# Antibody variants against a DksA-type zinc finger protein

A helical surface that mixes acidic and basic side chains with nonpolar ones poses a chemical problem: a binder must cover the nonpolar groups while compensating any charges it removes from water. Such a site on a DksA-type zinc finger protein from Photobacterium was the target for this ranked series of antibody Fv variants. Every verdict on binding, like every structure, came from computation rather than measurement.

Target sequence: MTTSDKLYDQLQQRLEQEHGMLSRELKHEMLLNTLVPSATAIENAELSELIVMAKSSFIPNLFDLAARMERVDAAVCSVKLGMYGLCVDCEEEIALEDLEQDPAQPRCSSCREHSRYHHDS

Starting design: VH: EVQLVQSGAEVKKPGASVKVSCKASGYNFKFHFMHWVRQAPGQGLEWIGYINPKSGSTTYRRKFQGRVTMTADTSTSTVYMELSSLRSEDTAVYYCAREDVKTDYIILDYWGQGTLVTVSS VL: DVQVTQSPSSLSASVGDRVTITCRSSQSALYSNGKNRLSWYLHKPGKAPQLLIYEASTRASGVPDRFSGSGSGTDFTLTISSLQPEDFATYYCQQDEGFIVTFGQGTKVEIK

The two are predicted to dock like this:
């Protein structure tokens, strides 16, 4: 196993750990802010539904949490599809340095430059 | 290897406060909720609450609300539980326990060695 | 709040015996993803509690085959197929609502 292969395994492990924690946090904060009527309702909801509700709540902490959850969830999905580490816009490899800084990074540096013109939130 | 090492035994008088520490190692401290559970002599396990060490957000069982405070120090990977207005029935062994992140529901996979708190007149 | 009741509260058994402990919850532990949010722990005095079973029937890493969990919804069973000397302990089931954790009152397994 090469050093690069070990790094990719560690990145995927970090990503899955953050996914679990964010899912737990999102549900916790949504219940505390009474966005959902009960613990049972929140535990049975689809994650995508929870993300939309939280982003639409006008609660800044919930928006930020849901936005991060959405980004991490997309990255986990890319792992399952065998596409982890590929830019979502151009499909070129994302630099390992960028993935080390953020395992959920969706874009290469080139495509991030173009994205800035749209004021991503 | 995941380890949770707790502070030593305490002897307190009724009305006092106690602060128990739990130092974590071997994993990413901020990605795992930390729980506190106690066992009084001759009794079963009693859940007290948890803290999100990343945000500081907490949830406590109702009977402890107002008497318990949990805090976390990410620079030392340490969680603290403070219990105030101590009574003789608070005599117990207090455990910290790590929440697994494999799922977004609560599984307590690693436990500290326990801290005996004795409250006596 | 969820109430979790174990049966029996204590039992005496000999090495080699088959031991069965039940756990009943006031609220179903079965969620829409098909998984039961029910775990079992072993606890010996002076030692940290130890996770045995999670998701009703999945053994935690390093847990011997003689431990098995079964059940769904509100009724769950921990079985020790052939009790060993190290298995004399108190056993707890645990359920959560995602925010509140509830332990059963415990079942003490003692040497006969």
């Amino acid at each position: 196993m090469t050093t690069s292969d070990k790094l990719y395994d560690q990145l995927q492990q970090r990503l899955e750990q953050e996914h679990g924690m964010l899912s737990r946090e999102l549900k916790h904060e949504m219940l505390l802010n009474t966005l959902v009527p009960s613990a049972t309702a929140i535990e049975n909801a689809e994650l995508s539904e929870l993300i939309v509700m939280a982003k639409s709540s006008f609660i800044p902490n919930l928006f930020d949490l849901a936005a991060r959850m959405e980004r991490v969830d997309a990255a986990v999905c890319s792992v399952k599809l065998g596409m982890y580490g590929l830019c979502v816009d151009c499909e070129e490899e994302i630099a390992l340095e960028d993935l080390e800084q953020d395992p959920a990074q969706p874009r290469c540096s080139s495509c991030r430059e173009h994205s800035r013109y749209h004021h991503d939130s | 290897e995941v380890q949770l090492v707790q502070s030593g035994a305490e002897v307190k008088k009724p009305g006092a406060s106690v602060k128990v520490s739990c130092k974590a190692s071997g994993y990413n401290f901020k990605f795992h909720f930390m729980h506190w559970v106690r066992q009084a002599p001759g009794q079963g396990l009693e859940w007290i609450g948890y803290i999100n060490p990343k945000s500081g957000s907490t949830t406590y069982r109702r009977k402890f609300q107002g008497r318990v405070t949990m805090t976390a120090d990410t620079s030392t990977s340490t969680v603290y539980m403070e219990l105030s207005s101590l009574r003789s029935e608070d005599t117990a062994v207090y455990y910290c326990a790590r929440e697994d992140v494999k799922t977004d529901y609560i599984i307590l996979d690693y436990w500290g060695q326990g801290t005996l708190v004795t409250v006596s007149s | 709040d969820v109430q979790v009741t174990q049966s029996p509260s204590s039992l005496s058994a000999s090495v080699g015996d088959r031991v069965t402990i039940t756990c009943r919850s006031s609220q179903s532990a079965l969620y829409s993803n098909g998984k039961n949010r029910l775990s079992w722990y072993l606890h010996k005095p002076g030692k940290a509690p130890q996770l045995l079973i999670y998701e009703a029937s999945t053994r935690a890493s390093g847990v011997p085959d003689r431990f098995s969990g079964s059940g769904s919804g509100t009724d769950f069973t921990l079985t020790i197929s052939s009790l060993q000397p190290e298995d004399f302990a108190t056993y707890y089931c645990q359920q959560d609502e995602g925010f509140i954790v509830t332990f059963g009152q415990g079942t003490k397994v003692e040497i006969k």

HC and LC mark the binder's heavy and light chains, and numbering runs sequentially along each chain.

## Trial 1: HC D104L

HC D104L moved predicted binding downward. In CDR-H3, HC Asp104 had only grazed target Ser23, Arg24, Lys27 and Glu43. Leucine rested against target Ser23 and made a backbone hydrogen bond to Lys27. LC Tyr31 gained hydrogen bonds, but HC Thr59, HC Val101 and LC Ser32 lost contacts. A carboxylate may have suited the nearby basic residues better, and aspartate was kept.

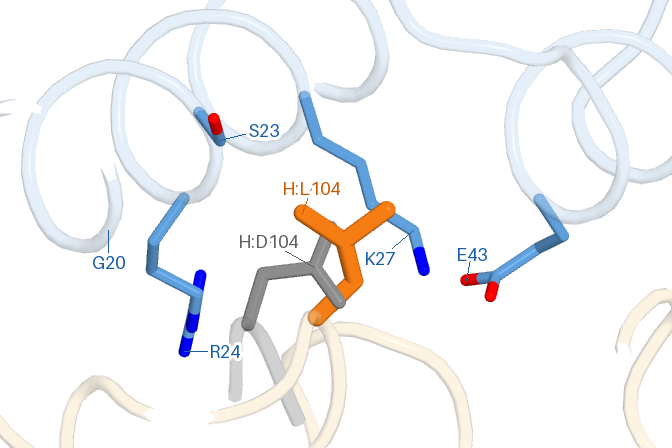
HC D104L beside target Ser23, Arg24, Lys27 and Glu43, with the old side chain gray, the new one orange and target residues blue. Dashes in these pictures mark polar contacts in a single prediction; the text follows the consensus of the predictions, so the two can differ.

## Trial 2: HC K54G

Under HC K54G, modelled binding was worse. HC Lys54 in CDR-H2 had formed a salt bridge with target Glu25, whereas glycine made no lasting contact. Removing the side chain probably gave up that attraction for nothing in return, and the starting design stood.

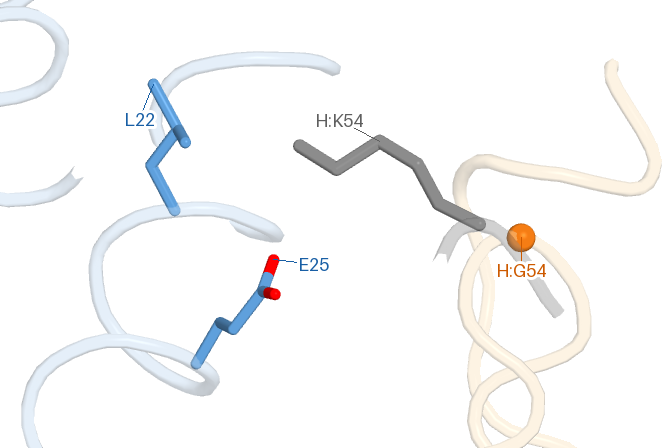
HC K54G with target Leu22 and Glu25.

## Trial 3: LC G98E

The binder carrying LC G98E outperformed the starting design in predicted binding. LC Gly98 in CDR-L3 had hydrogen-bonded through its backbone to target Arg24; glutamate instead lay against target Ala39. That added packing may have outweighed the accompanying losses, which included the contact of HC Ile106 with target Arg24 and backbone hydrogen bonds between LC Ser32 and target Asn44. The change was carried forward.

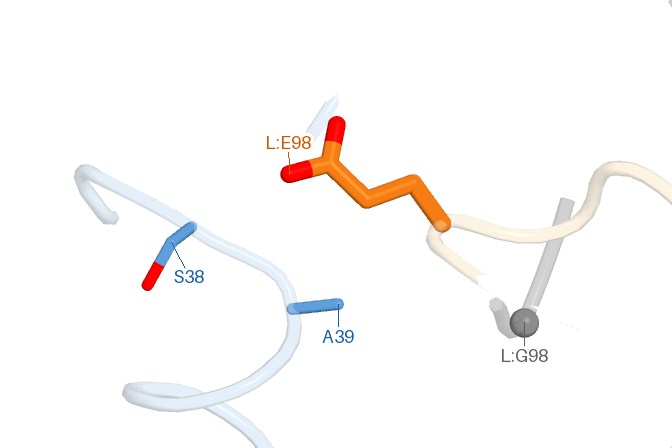
LC G98E near target Ser38 and Ala39, with the old binder laid onto the new pose.

## Trial 4: HC F31E/E99W

The binder was modified through HC F31E/E99W, and its computed affinity fell sharply. HC Phe31 in CDR-H1 had covered target Gln17, Glu18 and Met21, while HC Glu99 in CDR-H3 had formed a salt bridge with target Arg24. The variant could not be placed reliably. Either an acid near target Glu18 or the loss of the partner for Arg24 could have been responsible. Neither change was kept.

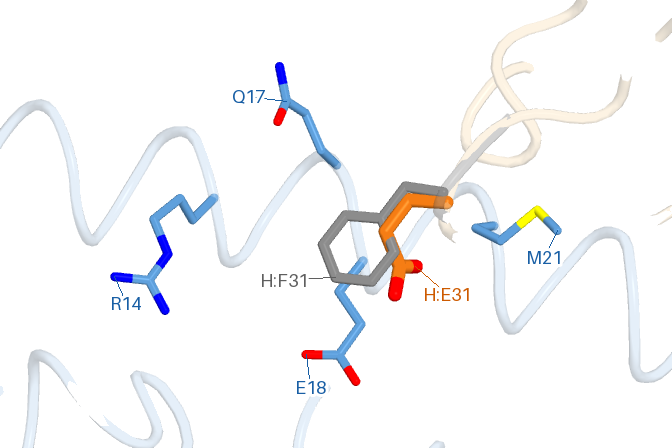
HC F31E near target Arg14, Gln17, Glu18 and Met21, with the variant laid onto the earlier design's pose.

## Trial 5: LC E98R

Following LC E98R, the binder was predicted to bind about as strongly as before. Glutamate had packed against target Ala39, whereas arginine only brushed target Leu31, Ser38 and Ala39, and HC Phe31 lost touch with target Met21. Tolerance of this reversal suggested that glutamate's advantage over glycine did not depend on negative charge. LC Glu98 stayed.

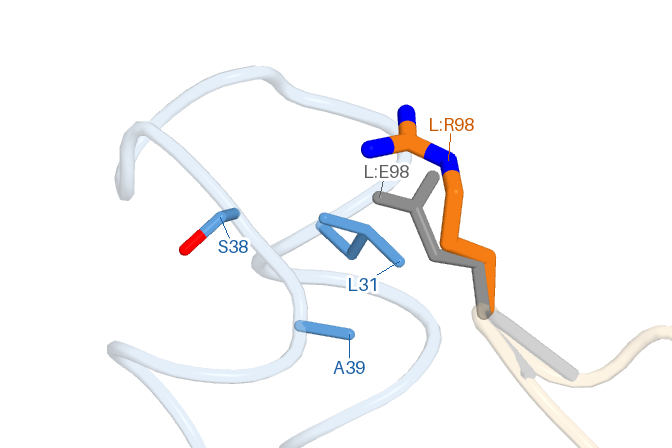
LC E98R with target Leu31, Ser38 and Ala39.

## Trial 6: HC Y105H

HC Y105H moved predicted binding in no clear direction. Neither tyrosine nor histidine held a steady target contact from this CDR-H3 position, which probably explained why the choice of ring mattered little. Tyrosine was retained.

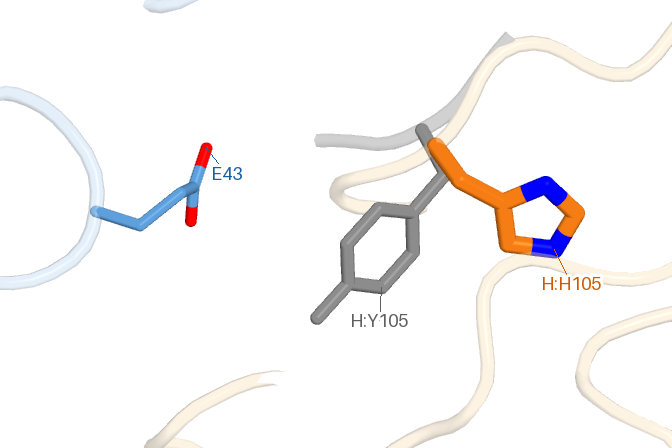
HC Y105H with target Glu43.

## Trial 7: HC Y50R/K54F

Under HC Y50R/K54F, computed binding was far worse. In CDR-H2, HC Tyr50 had packed against and hydrogen-bonded to target His28, and HC Lys54 had paired with target Glu25. No dependable pose emerged for the variant. Arginine may have been repelled by target Arg24, and phenylalanine could not form a salt bridge, but the effects were not separable. Both changes were dropped.

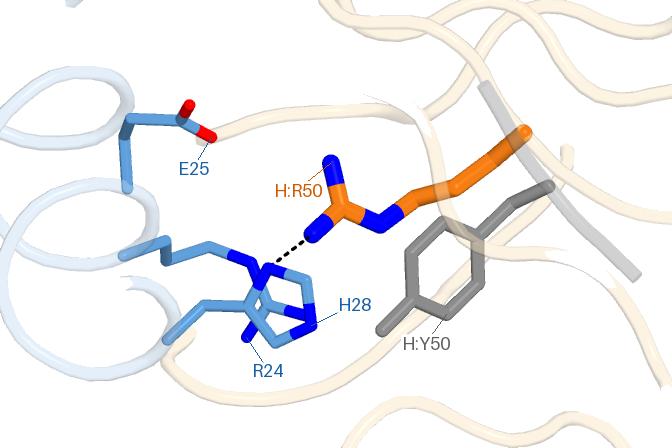
HC Y50R with target Arg24, Glu25 and His28.

## Trial 8: HC K54W/LC F99Y

Carrying HC K54W/LC F99Y, the binder surpassed the best design so far in modelled binding. HC Trp54 exchanged the salt bridge to target Glu25 for packing against target Met21, Leu22 and Leu65, a nonpolar patch suited to a broad indole ring. HC Ser55 and Ser57 now hydrogen-bonded to target Glu25, perhaps compensating for the lysine. HC Tyr50 gained a hydrogen bond to target Arg24, while HC Thr59 lost its bond to target His28.

In CDR-L3, LC Tyr99 kept phenylalanine's contacts with target Arg24 and His28 but not those with Lys27 and Leu31. Both changes were carried forward, and neither could be credited alone.

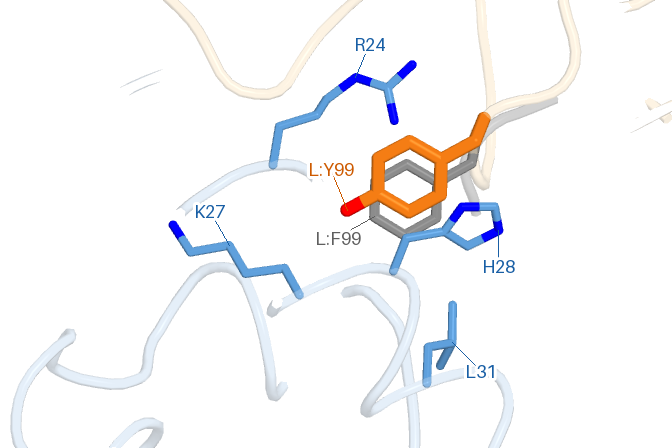
LC F99Y with target Arg24, Lys27, His28 and Leu31.

## Trial 9: HC F31W/N52S

With the binder altered through HC F31W/N52S, its predicted affinity fell. HC Trp31 reached target Met21 as well as Gln17 and Glu18. HC Ser52 in CDR-H2 kept asparagine's hydrogen bond to target Glu25 but lost its packing there. Neighbouring rings exchanged partners: HC Phe33 left target Met21 for His28, and HC Trp54 left target Leu22 for Glu25. Poorer nonpolar packing, arising from either change, may have been the cost. The pair was discarded.

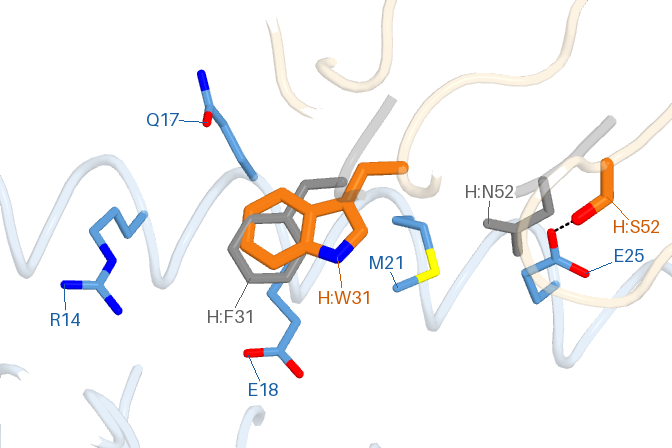
HC F31W/N52S with target Gln17, Glu18, Met21 and Glu25.

## Trial 10: HC H32T/W54I

Following HC H32T/W54I, the binder was expected to bind far more weakly. HC His32 in CDR-H1 had lightly touched target Gln17, and threonine made no stable contact. HC Ile54 merely skimmed target Met21, where tryptophan had spanned Met21, Leu22 and Leu65. Isoleucine was plausibly too short for this patch, although the threonine may also have contributed. Neither was adopted.

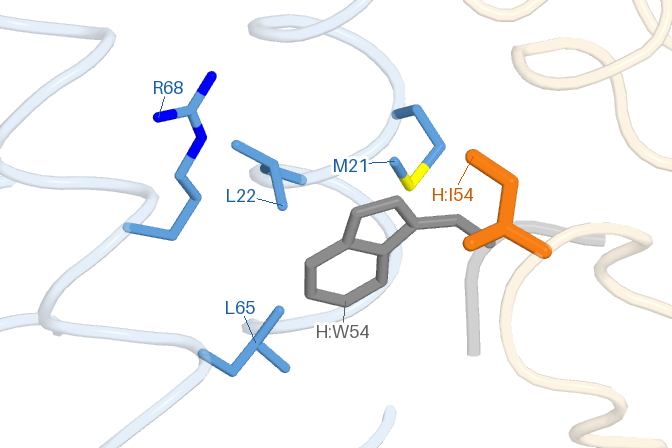
HC W54I with target Met21, Leu22, Leu65 and Arg68.

## Trial 11: HC H32F

HC H32F shifted predicted binding upward. Phenylalanine settled against target Gln17, which histidine had scarcely reached. A slightly larger, nonpolar ring probably fitted the glutamine side chain more closely and shed water more cheaply. This variant became the best design so far.

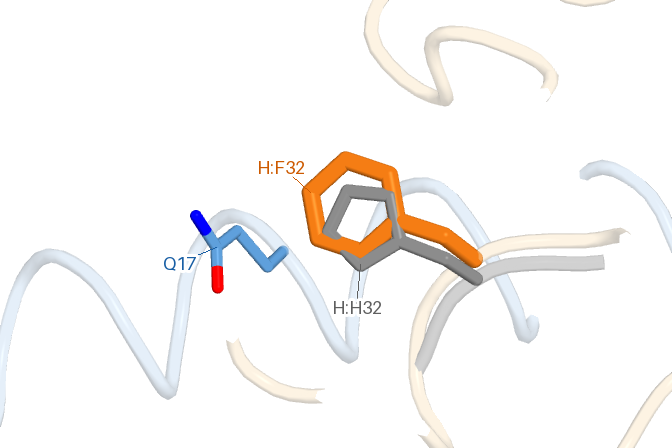
HC H32F with target Gln17.

## Trial 12: HC S57K

Under HC S57K, modelled binding was essentially unaffected. HC Ser57 in CDR-H2 had hydrogen-bonded to target Glu25; lysine lay along target Glu25 and Glu29 and formed a salt bridge with the latter. The ion pair may only have repaid the lost hydrogen bond and the cost of restraining a flexible side chain. Serine remained.

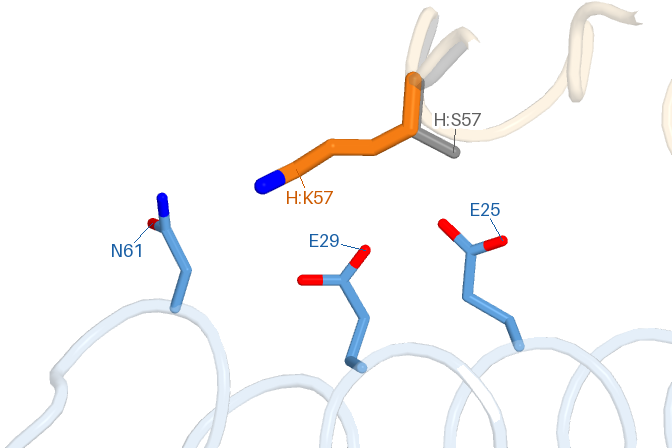
HC S57K with target Glu25, Glu29 and Asn61.

## Trial 13: HC Y50N

The binder bearing HC Y50N outperformed the best design so far in computed binding. Tyrosine had hydrogen-bonded to target Arg24 and His28, whereas asparagine made only glancing contact with Arg24. LC Tyr99 gained packing against target Lys27, and HC Phe33 lost its contact with target Met21. These contacts did not readily explain the gain. The change was carried forward.

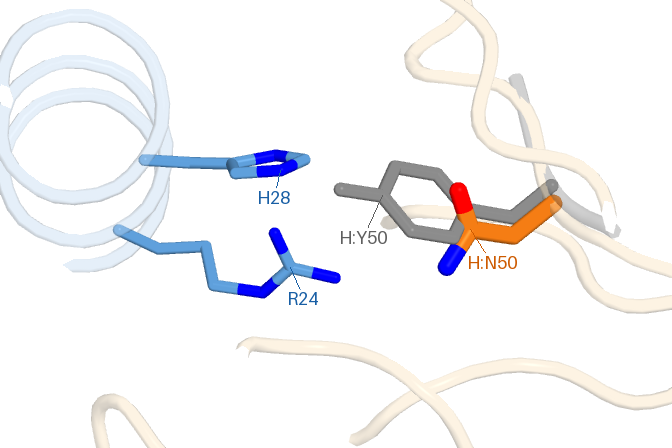
HC Y50N with target Arg24 and His28.

## Trial 14: HC E99P

The binder was modified through HC E99P, and its predicted affinity fell steeply. The salt bridge to target Arg24 disappeared, and the binder took a different pose, with proline against target Phe58. Loss of the charge, proline's constraint on the CDR-H3 backbone, or both may have unseated it. Glutamate was kept.

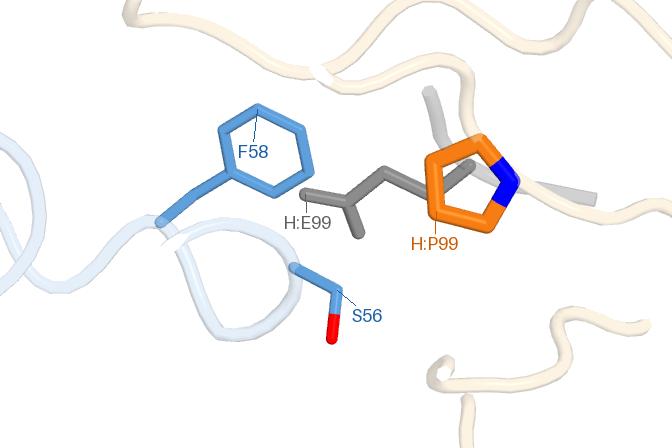
HC E99P near target Ser56 and Phe58, with the old binder laid onto the new pose.

## Trial 15: HC F31Y

Following HC F31Y, modelled binding was about as strong as before. Both rings lay against target Arg14, Gln17, Glu18 and Met21, so the added hydroxyl apparently contributed little. Phenylalanine was retained.

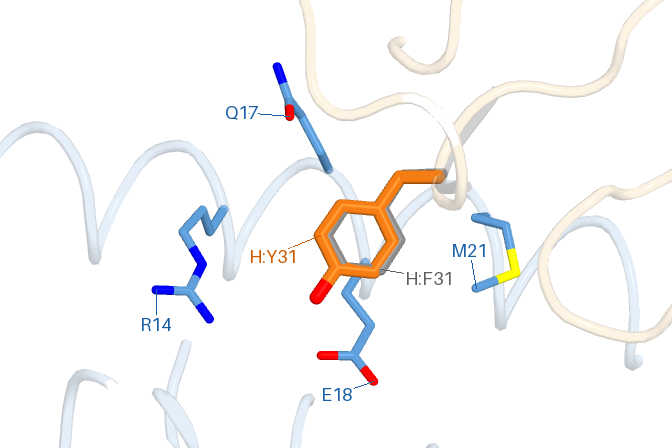
HC F31Y with target Arg14, Gln17, Glu18 and Met21.

## HC H32F/Y50N/K54W with LC G98E/F99Y

The overall best design came from trial 13. Its predicted binding was far better than that of the start, and its interface was modelled with confidence.

Final design: VH: EVQLVQSGAEVKKPGASVKVSCKASGYNFKFFFMHWVRQAPGQGLEWIGNINPWSGSTTYRRKFQGRVTMTADTSTSTVYMELSSLRSEDTAVYYCAREDVKTDYIILDYWGQGTLVTVSS VL: DVQVTQSPSSLSASVGDRVTITCRSSQSALYSNGKNRLSWYLHKPGKAPQLLIYEASTRASGVPDRFSGSGSGTDFTLTISSLQPEDFATYYCQQDEEYIVTFGQGTKVEIK

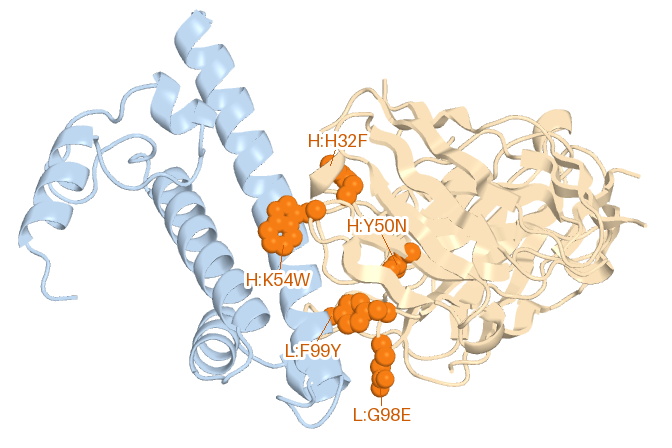
The whole final complex, with the target pale blue, the binder pale orange and side chains that differ from the start as orange spheres.

The predictions favored aromatic packing combined with partners for the target's charges. HC Phe31 covered target Arg14, Gln17, Glu18 and Met21, as tyrosine also could; HC Phe32 met target Gln17; and HC Trp54 spanned target Met21, Leu22 and Leu65. LC Tyr99, introduced together with that tryptophan, lay against target Arg24, Lys27 and His28. Salt bridges joined HC Glu99 to target Arg24, HC Asp104 to target Lys27 and LC Arg37 to target Glu43, while the small polar HC Asn52, Ser55 and Ser57 hydrogen-bonded to target Glu25. The predictions also preferred asparagine to tyrosine at HC 50, and a long side chain of either charge to glycine at LC 98.

They argued against leucine at HC 104, glycine at HC 54 and proline at HC 99. With less certainty, because the changes came in pairs, they also favored avoiding glutamate or tryptophan at HC 31, threonine at HC 32, arginine at HC 50, serine at HC 52, isoleucine or phenylalanine at HC 54, and tryptophan at HC 99.